# Designing a minibinder against a LysM domain

The target sequence, from a Pseudonocardiaceae LysM domain-containing protein: RQAPPAPAQQSAPVQQQQQQRSAPVQQQAAPAPVVVALPSSNPAGDYEIKAGDSLSKIADELKVEGGWAKLHELNKDFIPNADLIMPGMKIATK

The starting minibinder, 87 residues long: SSFPDVDVSVYKSERGEYEVILTIKVSGDPREFAREILEEIERIKSVLKKKGVRLNILFDKDPGNVEDVKKSLREIARMLERMFEEN

Computed backbone of the complex, before any changes:
């Protein structure tokens, strides 16, 4: 591994991480909007989300073992926040 | 409907958990749109949290006006506050 420039990148975070970034004190924690990242369709999706859906409702209707948490796990690369989905996107249900 | 840019529905899961699903019409960048309505969303979430109710948000790409959405969300928050006004 001749390119451990990772140290350069890593060293930057290391010395920054302790510097108190004071910034973390105010807004980034909570205001990190739950909607920062939009969901997208799962290419392996077998269910199309409709208006009025939620992962809980879909899991109940399709009898998914593990409920909404299972649906979220199956689609975690496409649904950053289980509380935010969009009509027309596809999700995997099994 | 009273809220042309926001649809409101209530769902009770098989586990007995209640959730409110807001379907919000979005125009422009959904991230920026969400930031503009964050205060209204947090108000509704706070009211629902007192009753153990989850809030779910569903963004619909149908063009919505952010000012209309904010008005609808404020009205929804007021209605929920009145319903849950117990002290």
């Amino acid at each position: 591994r001749q390119a451990p420039p990772a140290p350069a990148q890593q060293s930057a975070p290391v010395q920054q991480q302790q510097q108190q970034r004071s910034a973390p004190v105010q807004q980034q924690a909570a205001p990190a909007p739950v909607v920062v990242a939009l969901p997208s369709s799962n290419p392996a999706g077998d269910y199309e989300i409709k208006a009025g859906d939620s992962l809980s409702k879909i899991a109940d209707e399709l009898k998914v073992e593990g409920g909404w948490a299972k649906l979220h796990e199956l689609n975690k690369d496409f649904i950053p926040n289980a509380d935010l989905i969009m009509p027309g996107m596809k999700i995997a249900t099994k | 409907s009273s809220f042309p840019d926001v649809d409101v529905s209530v769902y009770k899961s098989e586990r007995g958990e209640y959730e409110v699903i807001l379907t919000i019409k979005v125009s422009g960048d959904p991230r920026e749109f969400a930031r503009e309505i964050l205060e209204e969303i947090e108000r509704i979430k706070s009211v629902l949290k007192k009753k153990g109710v989850r809030l779910n948000i569903l963004f619909d790409k149908d063009p919505g006006n952010v000012e209309d959405v904010k008005k609808s969300l404020r009205e929804i928050a007021r209605m929920l506050e009145r319903m849950f006004e117990e002290n």

The site includes the target's D83–P87 loop, its K50–S54 loop, the helix bearing S56, K57 and D60, and a stretch from V34 to L38. The binder pairs strand 3 with the backbone of target D83 and I85, while strands 1 and 2 face target S54–D60 and helix 1 meets target V36 and L38.

All structures and binding effects here are computed, not measured, and may be mistaken. Each mutant is built on and compared with the current lead, the best design so far. Substitutions always refer to the binder.

## The loop after strand 1 and the neighboring strands

What does E14K do in the loop after strand 1?

Result: The mutant is expected to be a stronger binder and becomes the current lead. Binder E14 forms a salt bridge with target K63 but sits close to the like charge of target D60. Lysine gives up the bridge, keeps the backbone hydrogen bond to target D60 and adds another to that residue's backbone. Relief of charge repulsion probably contributes.

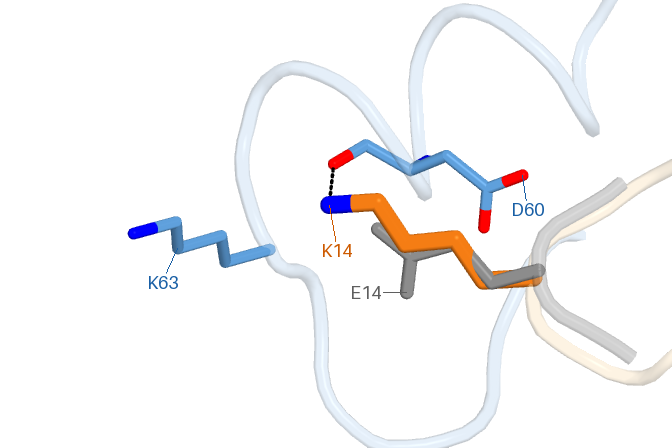
E14K beside target D60 and K63, with the old side chain gray, the new one orange and target residues blue. Each close-up shows one of several predicted models, with close polar atoms joined by dashes; the description keeps to bonds found in a majority of the models.

How does I57V fare in strand 3?

Result: A weaker binder is expected, so I57 stays. Valine keeps the backbone hydrogen bonds to target D83 and I85 and still packs against target L84. Binder L58 loses touch with target M86, but the contacts at position 57 do not explain the decline.

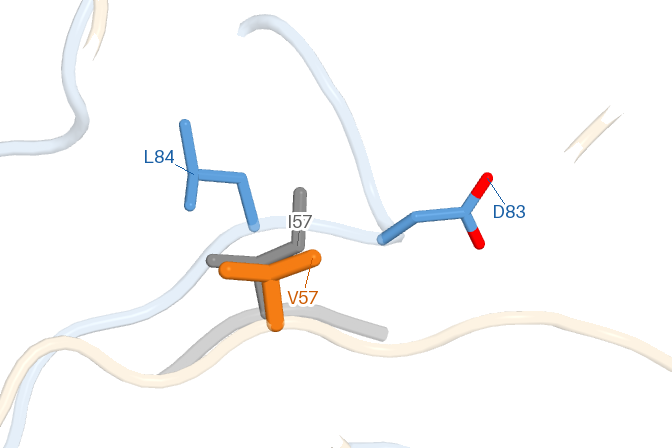
I57V with target D83 and L84.

What follows from S13H/E19W/R35I, across strand 1, strand 2 and helix 1?

Result: This mutant is expected to be a far weaker binder and is dropped. It cannot be placed reliably on the target. In the lead, binder S13 and R35 only graze the target, while E19 hydrogen-bonds to target S54 and S56. Bulky tryptophan may suit those small polar partners poorly, though no substitution is tested alone.

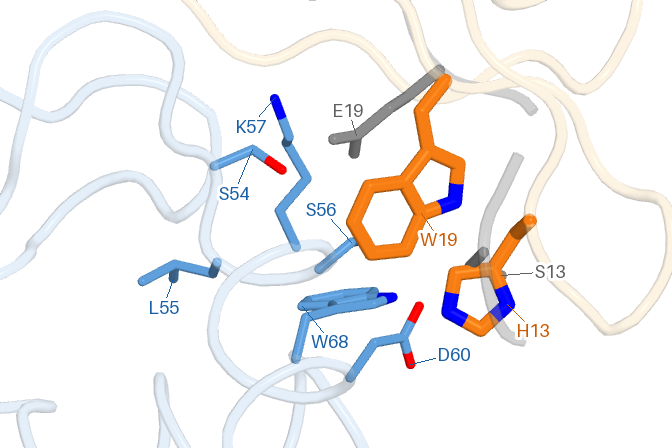
E19W and S13H laid onto the earlier pose, near target S54, S56, K57 and D60.

What about K14Q/R15L in the loop, together with L38M in helix 1?

Result: The combination is expected to bind more weakly, leaving the lead unchanged. Glutamine keeps the backbone hydrogen bond to target D60 but loses the additional bond that lysine makes. Position 15 no longer brushes target G66 and G67, and position 38 shifts from target V34 to V36. Removing positive charge near target D60 is one possible cause.

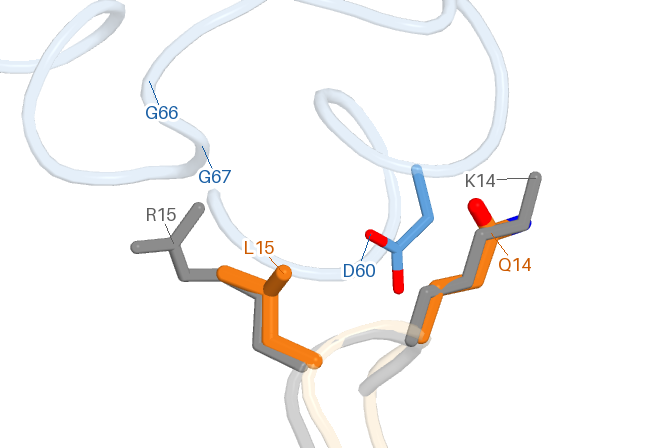
K14Q and R15L with target D60, G66 and G67.

How does strand 3 respond to F59L?

Result: The mutant is expected to be a much stronger binder and takes over as the current lead. Leucine packs against target L84 and M86, as phenylalanine does. It also restores a backbone hydrogen bond with target I85, present at the start but missing after E14K, and binder D60 regains contact with target P87. The smaller hydrophobic side chain may let the paired backbones settle together.

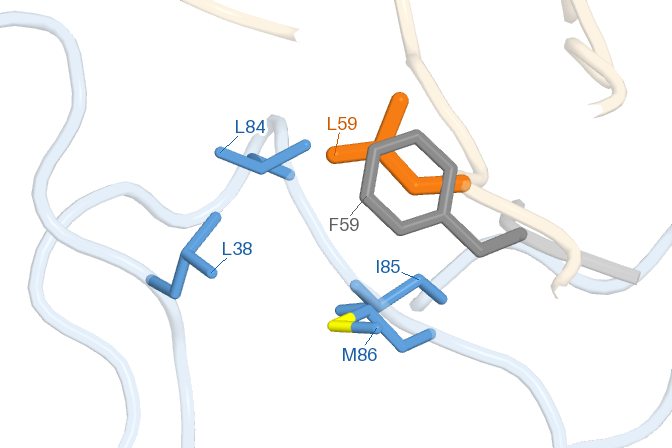
F59L among target L38, L84, I85 and M86.

## The strands facing the target's loops and helix

What happens with L58Q, also in strand 3?

Result: An equally strong binder is expected, roughly speaking, and L58 is retained. Leucine packs against target A51, D53, I85 and P87. Glutamine keeps much of that packing and hydrogen-bonds to the backbone of target K50, G52 and D53, while binder E19 loses its bond to target S56. The new bonds may merely repay the cost of taking a polar group out of water.

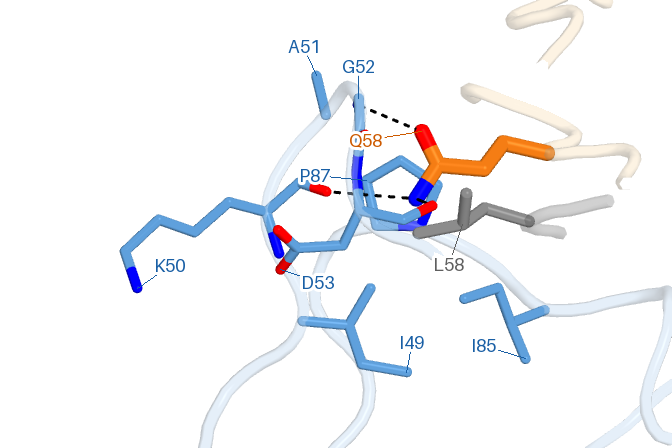
L58Q with target K50, A51, G52, D53, I85 and P87.

What is the effect of S9N in strand 1?

Result: Expected binding is essentially unchanged, and the lead stands. Serine has no lasting contact with the target, and asparagine only just reaches target G52.

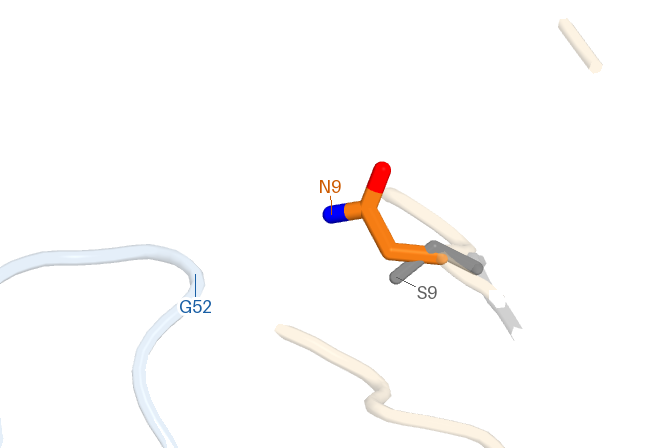
S9N near target G52.

Further along strand 1, what does Y11F do?

Result: The mutant is expected to be a comparable binder and is not adopted. Phenylalanine loses the hydrogen bond to target D60 but still lies against target S56, K57 and D60. The ring therefore seems to matter more than its hydroxyl.

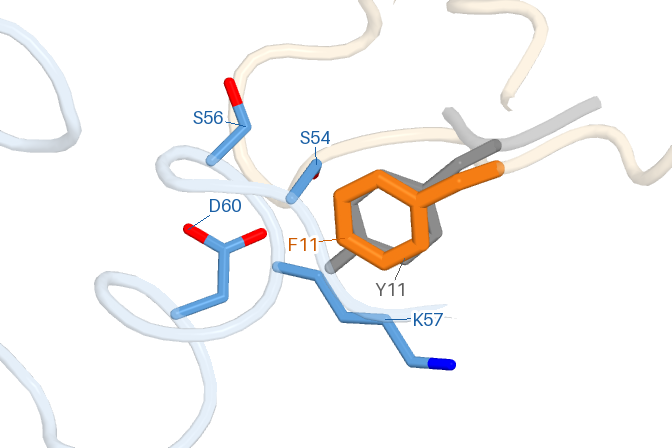
Y11F against target S56, K57 and D60.

And Y11F/I57E, which also alters strand 3?

Result: A far weaker binder is expected, and the pair is discarded. No dependable pose emerges. Since Y11F alone changes little, I57E is the likely cause. It puts a negative charge where isoleucine packs against hydrophobic target L84, close to acidic target D83.

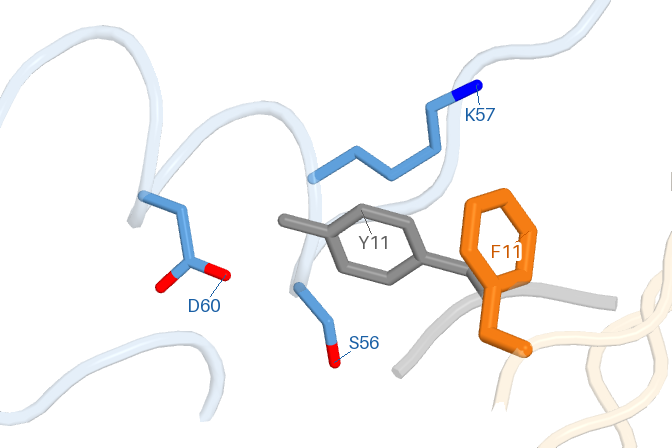
Y11F laid onto the earlier pose, with target S56, K57 and D60.

## The binder's helices and adjoining strands

What comes of K45R/E86N, in helices 1 and 2?

Result: This pair is expected to make a stronger binder and becomes the current lead. Binder K45 hardly reaches target D83, whereas arginine, with its longer reach and broad charged tip, forms a salt bridge there. Position 86 stays clear of the target. The bridge is a plausible explanation, although K45R is not tested separately.

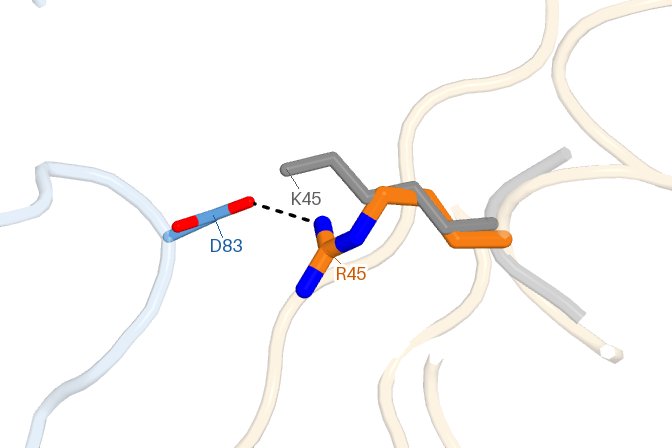
K45R with target D83.

How does E17K fare in strand 2?

Result: The mutant is expected to be neither a stronger nor a weaker binder, so E17 stays. Neither side chain makes steady contact with the target, which fits the indifference to charge.

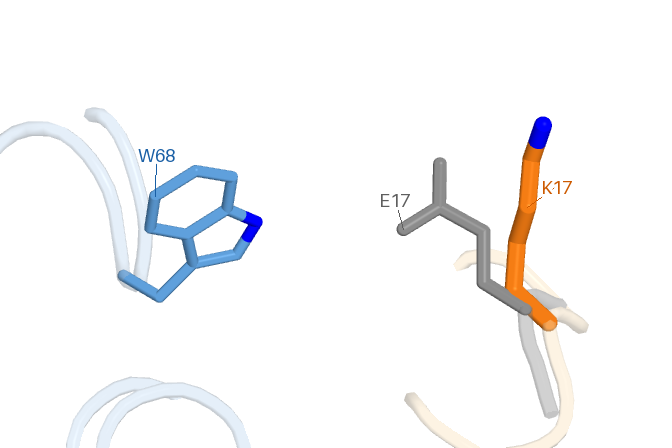
E17K with target W68.

What does R31A/K49R/N56T do in helix 1 and strand 3?

Result: A stronger binder is expected, and all three substitutions enter the current lead. Position 31 still packs against target L38, and position 49 remains out of contact. Position 56 keeps target S54 but trades target D83 for I85, while binder L58 loses target A51. Threonine favors strands and offers a methyl group to hydrophobic neighbors, which may help, but the credit cannot be divided.

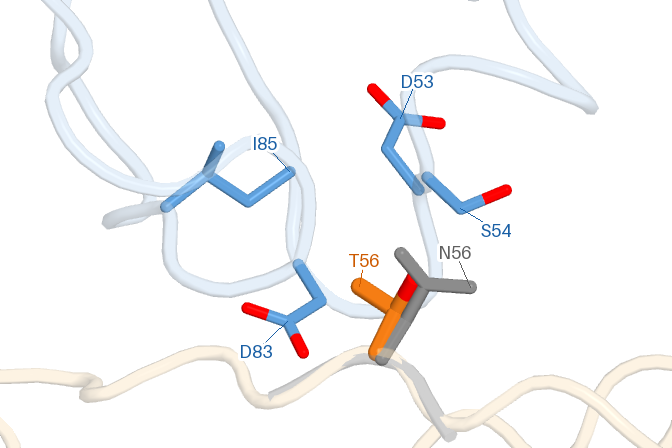
N56T with target D53, S54, D83 and I85, the old binder laid onto the new pose.

What about E40R/L58F, in the same helix and strand?

Result: The mutant is expected to be a much weaker binder and is set aside. Position 40 is out of contact either way. Phenylalanine keeps leucine's partners and adds target I49, K50, A51 and M86. New hydrogen bonds appear elsewhere too, but binder I21 leaves target G52 and D53, and binder K14 loses a bond to target D60. The ring may shift the docking, though E40R could also contribute. Extra contacts need not mean a better fit.

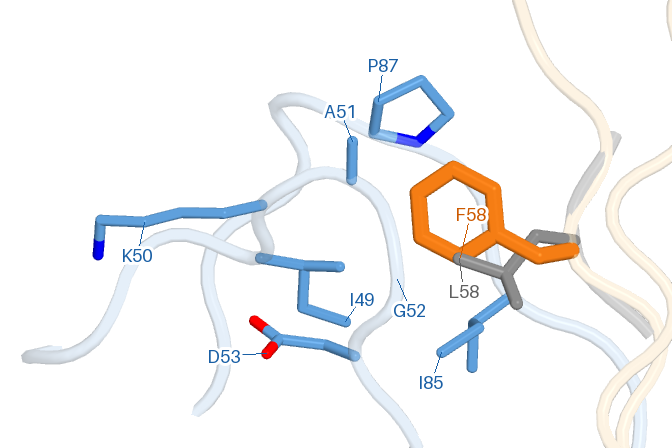
L58F with target I49–D53, I85 and P87, the old binder laid onto the new pose.

What follows from D60W/K70N, in strand 3 and helix 2?

Result: Weaker binding is expected, and the lead stays. Binder W60 packs against target P87 just as aspartate does, and position 70 does not reach the target. Packing on target V34 and A51 is gained elsewhere, so the contacts leave the decline unexplained.

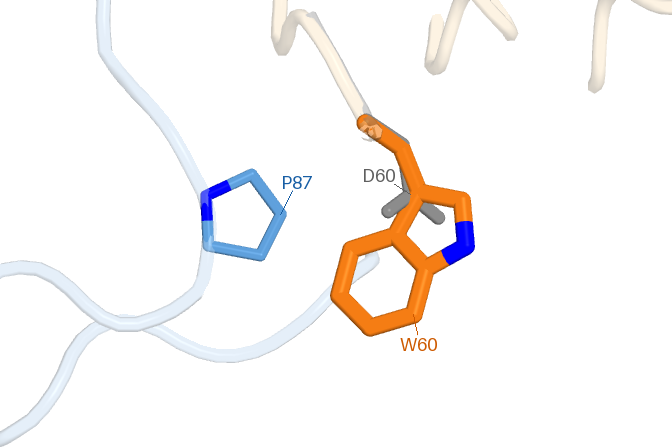
D60W beside target P87, the old binder laid onto the new pose.

## The binder's sheet and flanking helices

How does E19K/E81K fare, in strand 2 and helix 2?

Result: The mutant is expected to be a far weaker binder and goes no further. Its position on the target is uncertain. In the lead, binder E19 hydrogen-bonds to target S54, while E81 makes no lasting contact. Lysine cannot accept that bond and might be repelled by target K57. Both mutants that replace E19 lose a reliable pose, which suggests it matters, although each carries other substitutions.

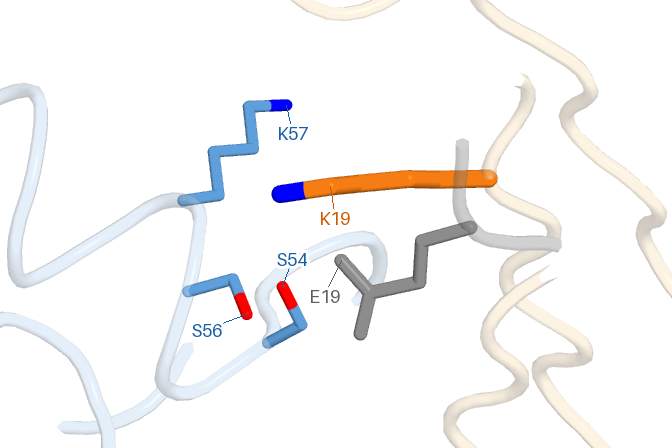
E19K laid onto the earlier pose, near target S54, S56 and K57.

What happens with A34L/E42M/I57V, in helix 1 and strand 3?

Result: A binder of similar strength is expected, and none of these is kept. Binder L34 meets target V36 as alanine does, and position 42 remains out of contact. Valine preserves the backbone pairing and the packing against target L84.

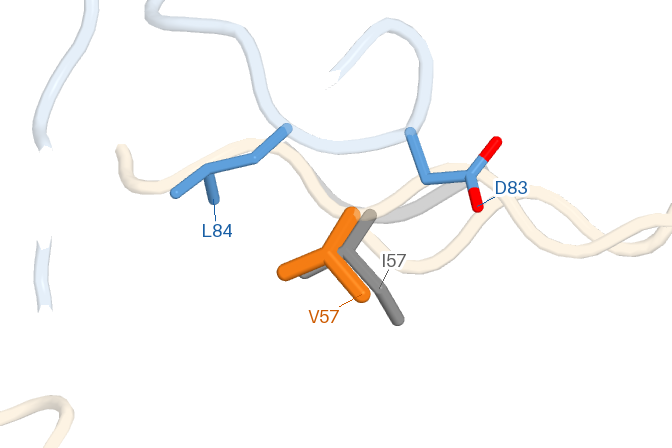
I57V, from the triple mutant, with target D83 and L84.

What does I57V do alone on this lead?

Result: Expected binding stays about level, and I57 remains. The contacts with target D83, L84 and I85 are again preserved. The same substitution is unfavorable on an earlier lead, so its effect may depend on the surrounding sequence.

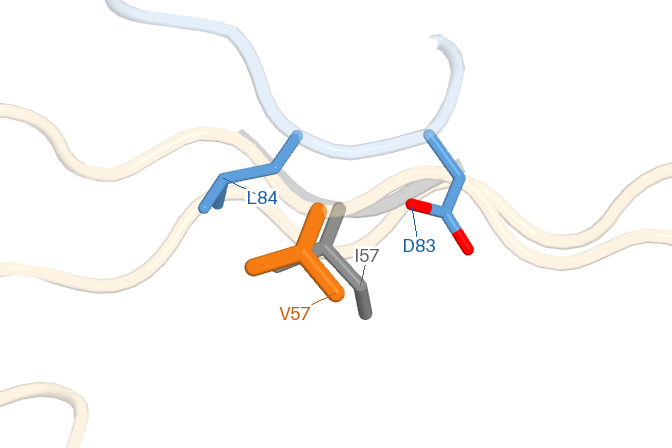
I57V alone, with target D83 and L84.

What is the effect of S13K in strand 1?

Result: The mutant is expected to be about as strong a binder as the current lead and does not replace it. Serine only skims target D60, whereas lysine forms a salt bridge with it. Binder K14, however, loses its hydrogen bonds and packing there. The neighboring lysines appear to compete for one partner.

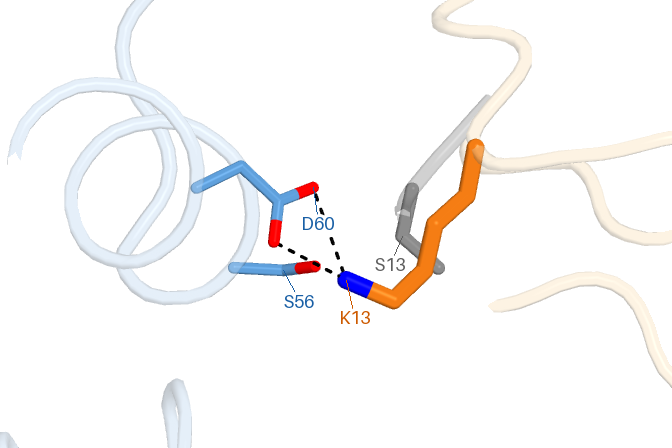
S13K with target S56 and D60.

## The complex and what the target wants

The best design overall carries E14K/R31A/K45R/K49R/N56T/F59L/E86N. It has a confidently modelled interface and is expected to be a much stronger binder than the start.

Its sequence: SSFPDVDVSVYKSKRGEYEVILTIKVSGDPAEFAREILEEIERIRSVLRKKGVRLTILLDKDPGNVEDVKKSLREIARMLERMFENN

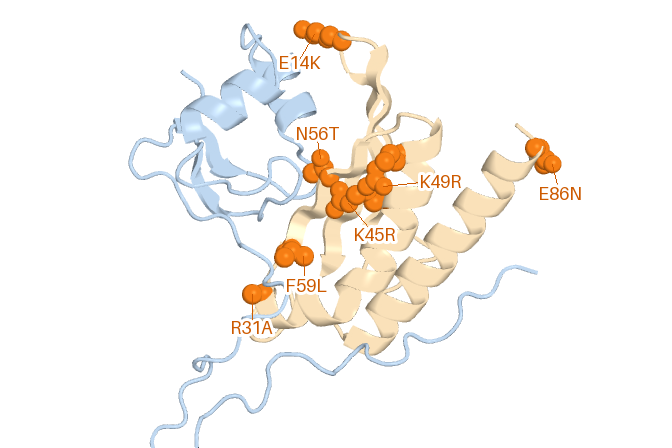
The whole final complex, with the target pale blue, the binder pale orange and side chains that differ from the start as orange spheres.

The predictions favor an interface built on binder strand 3, with positions 57 and 59 hydrogen-bonded to the backbone of target D83 and I85. Against target L84 and M86, they prefer leucine to phenylalanine at 59. Position 57 suits isoleucine and sometimes tolerates valine, while 58 accepts leucine or glutamine.

Around this core, they favor lysine at binder 14 beside target D60 and support an aromatic ring at 11 against the target's helix. Binder E19 at target S54, R45 at target D83 and T56 at target S54 and I85 also look worth keeping, though that evidence comes from combined substitutions. Small residues at binder 31 and 34 suffice against target L38 and V36.

The predictions argue against an acidic residue at binder 14 or 57. Less certainly, they discourage tryptophan or lysine at 19 and large rings at 58 or 60. Another lysine aimed at target D60 brings no expected gain.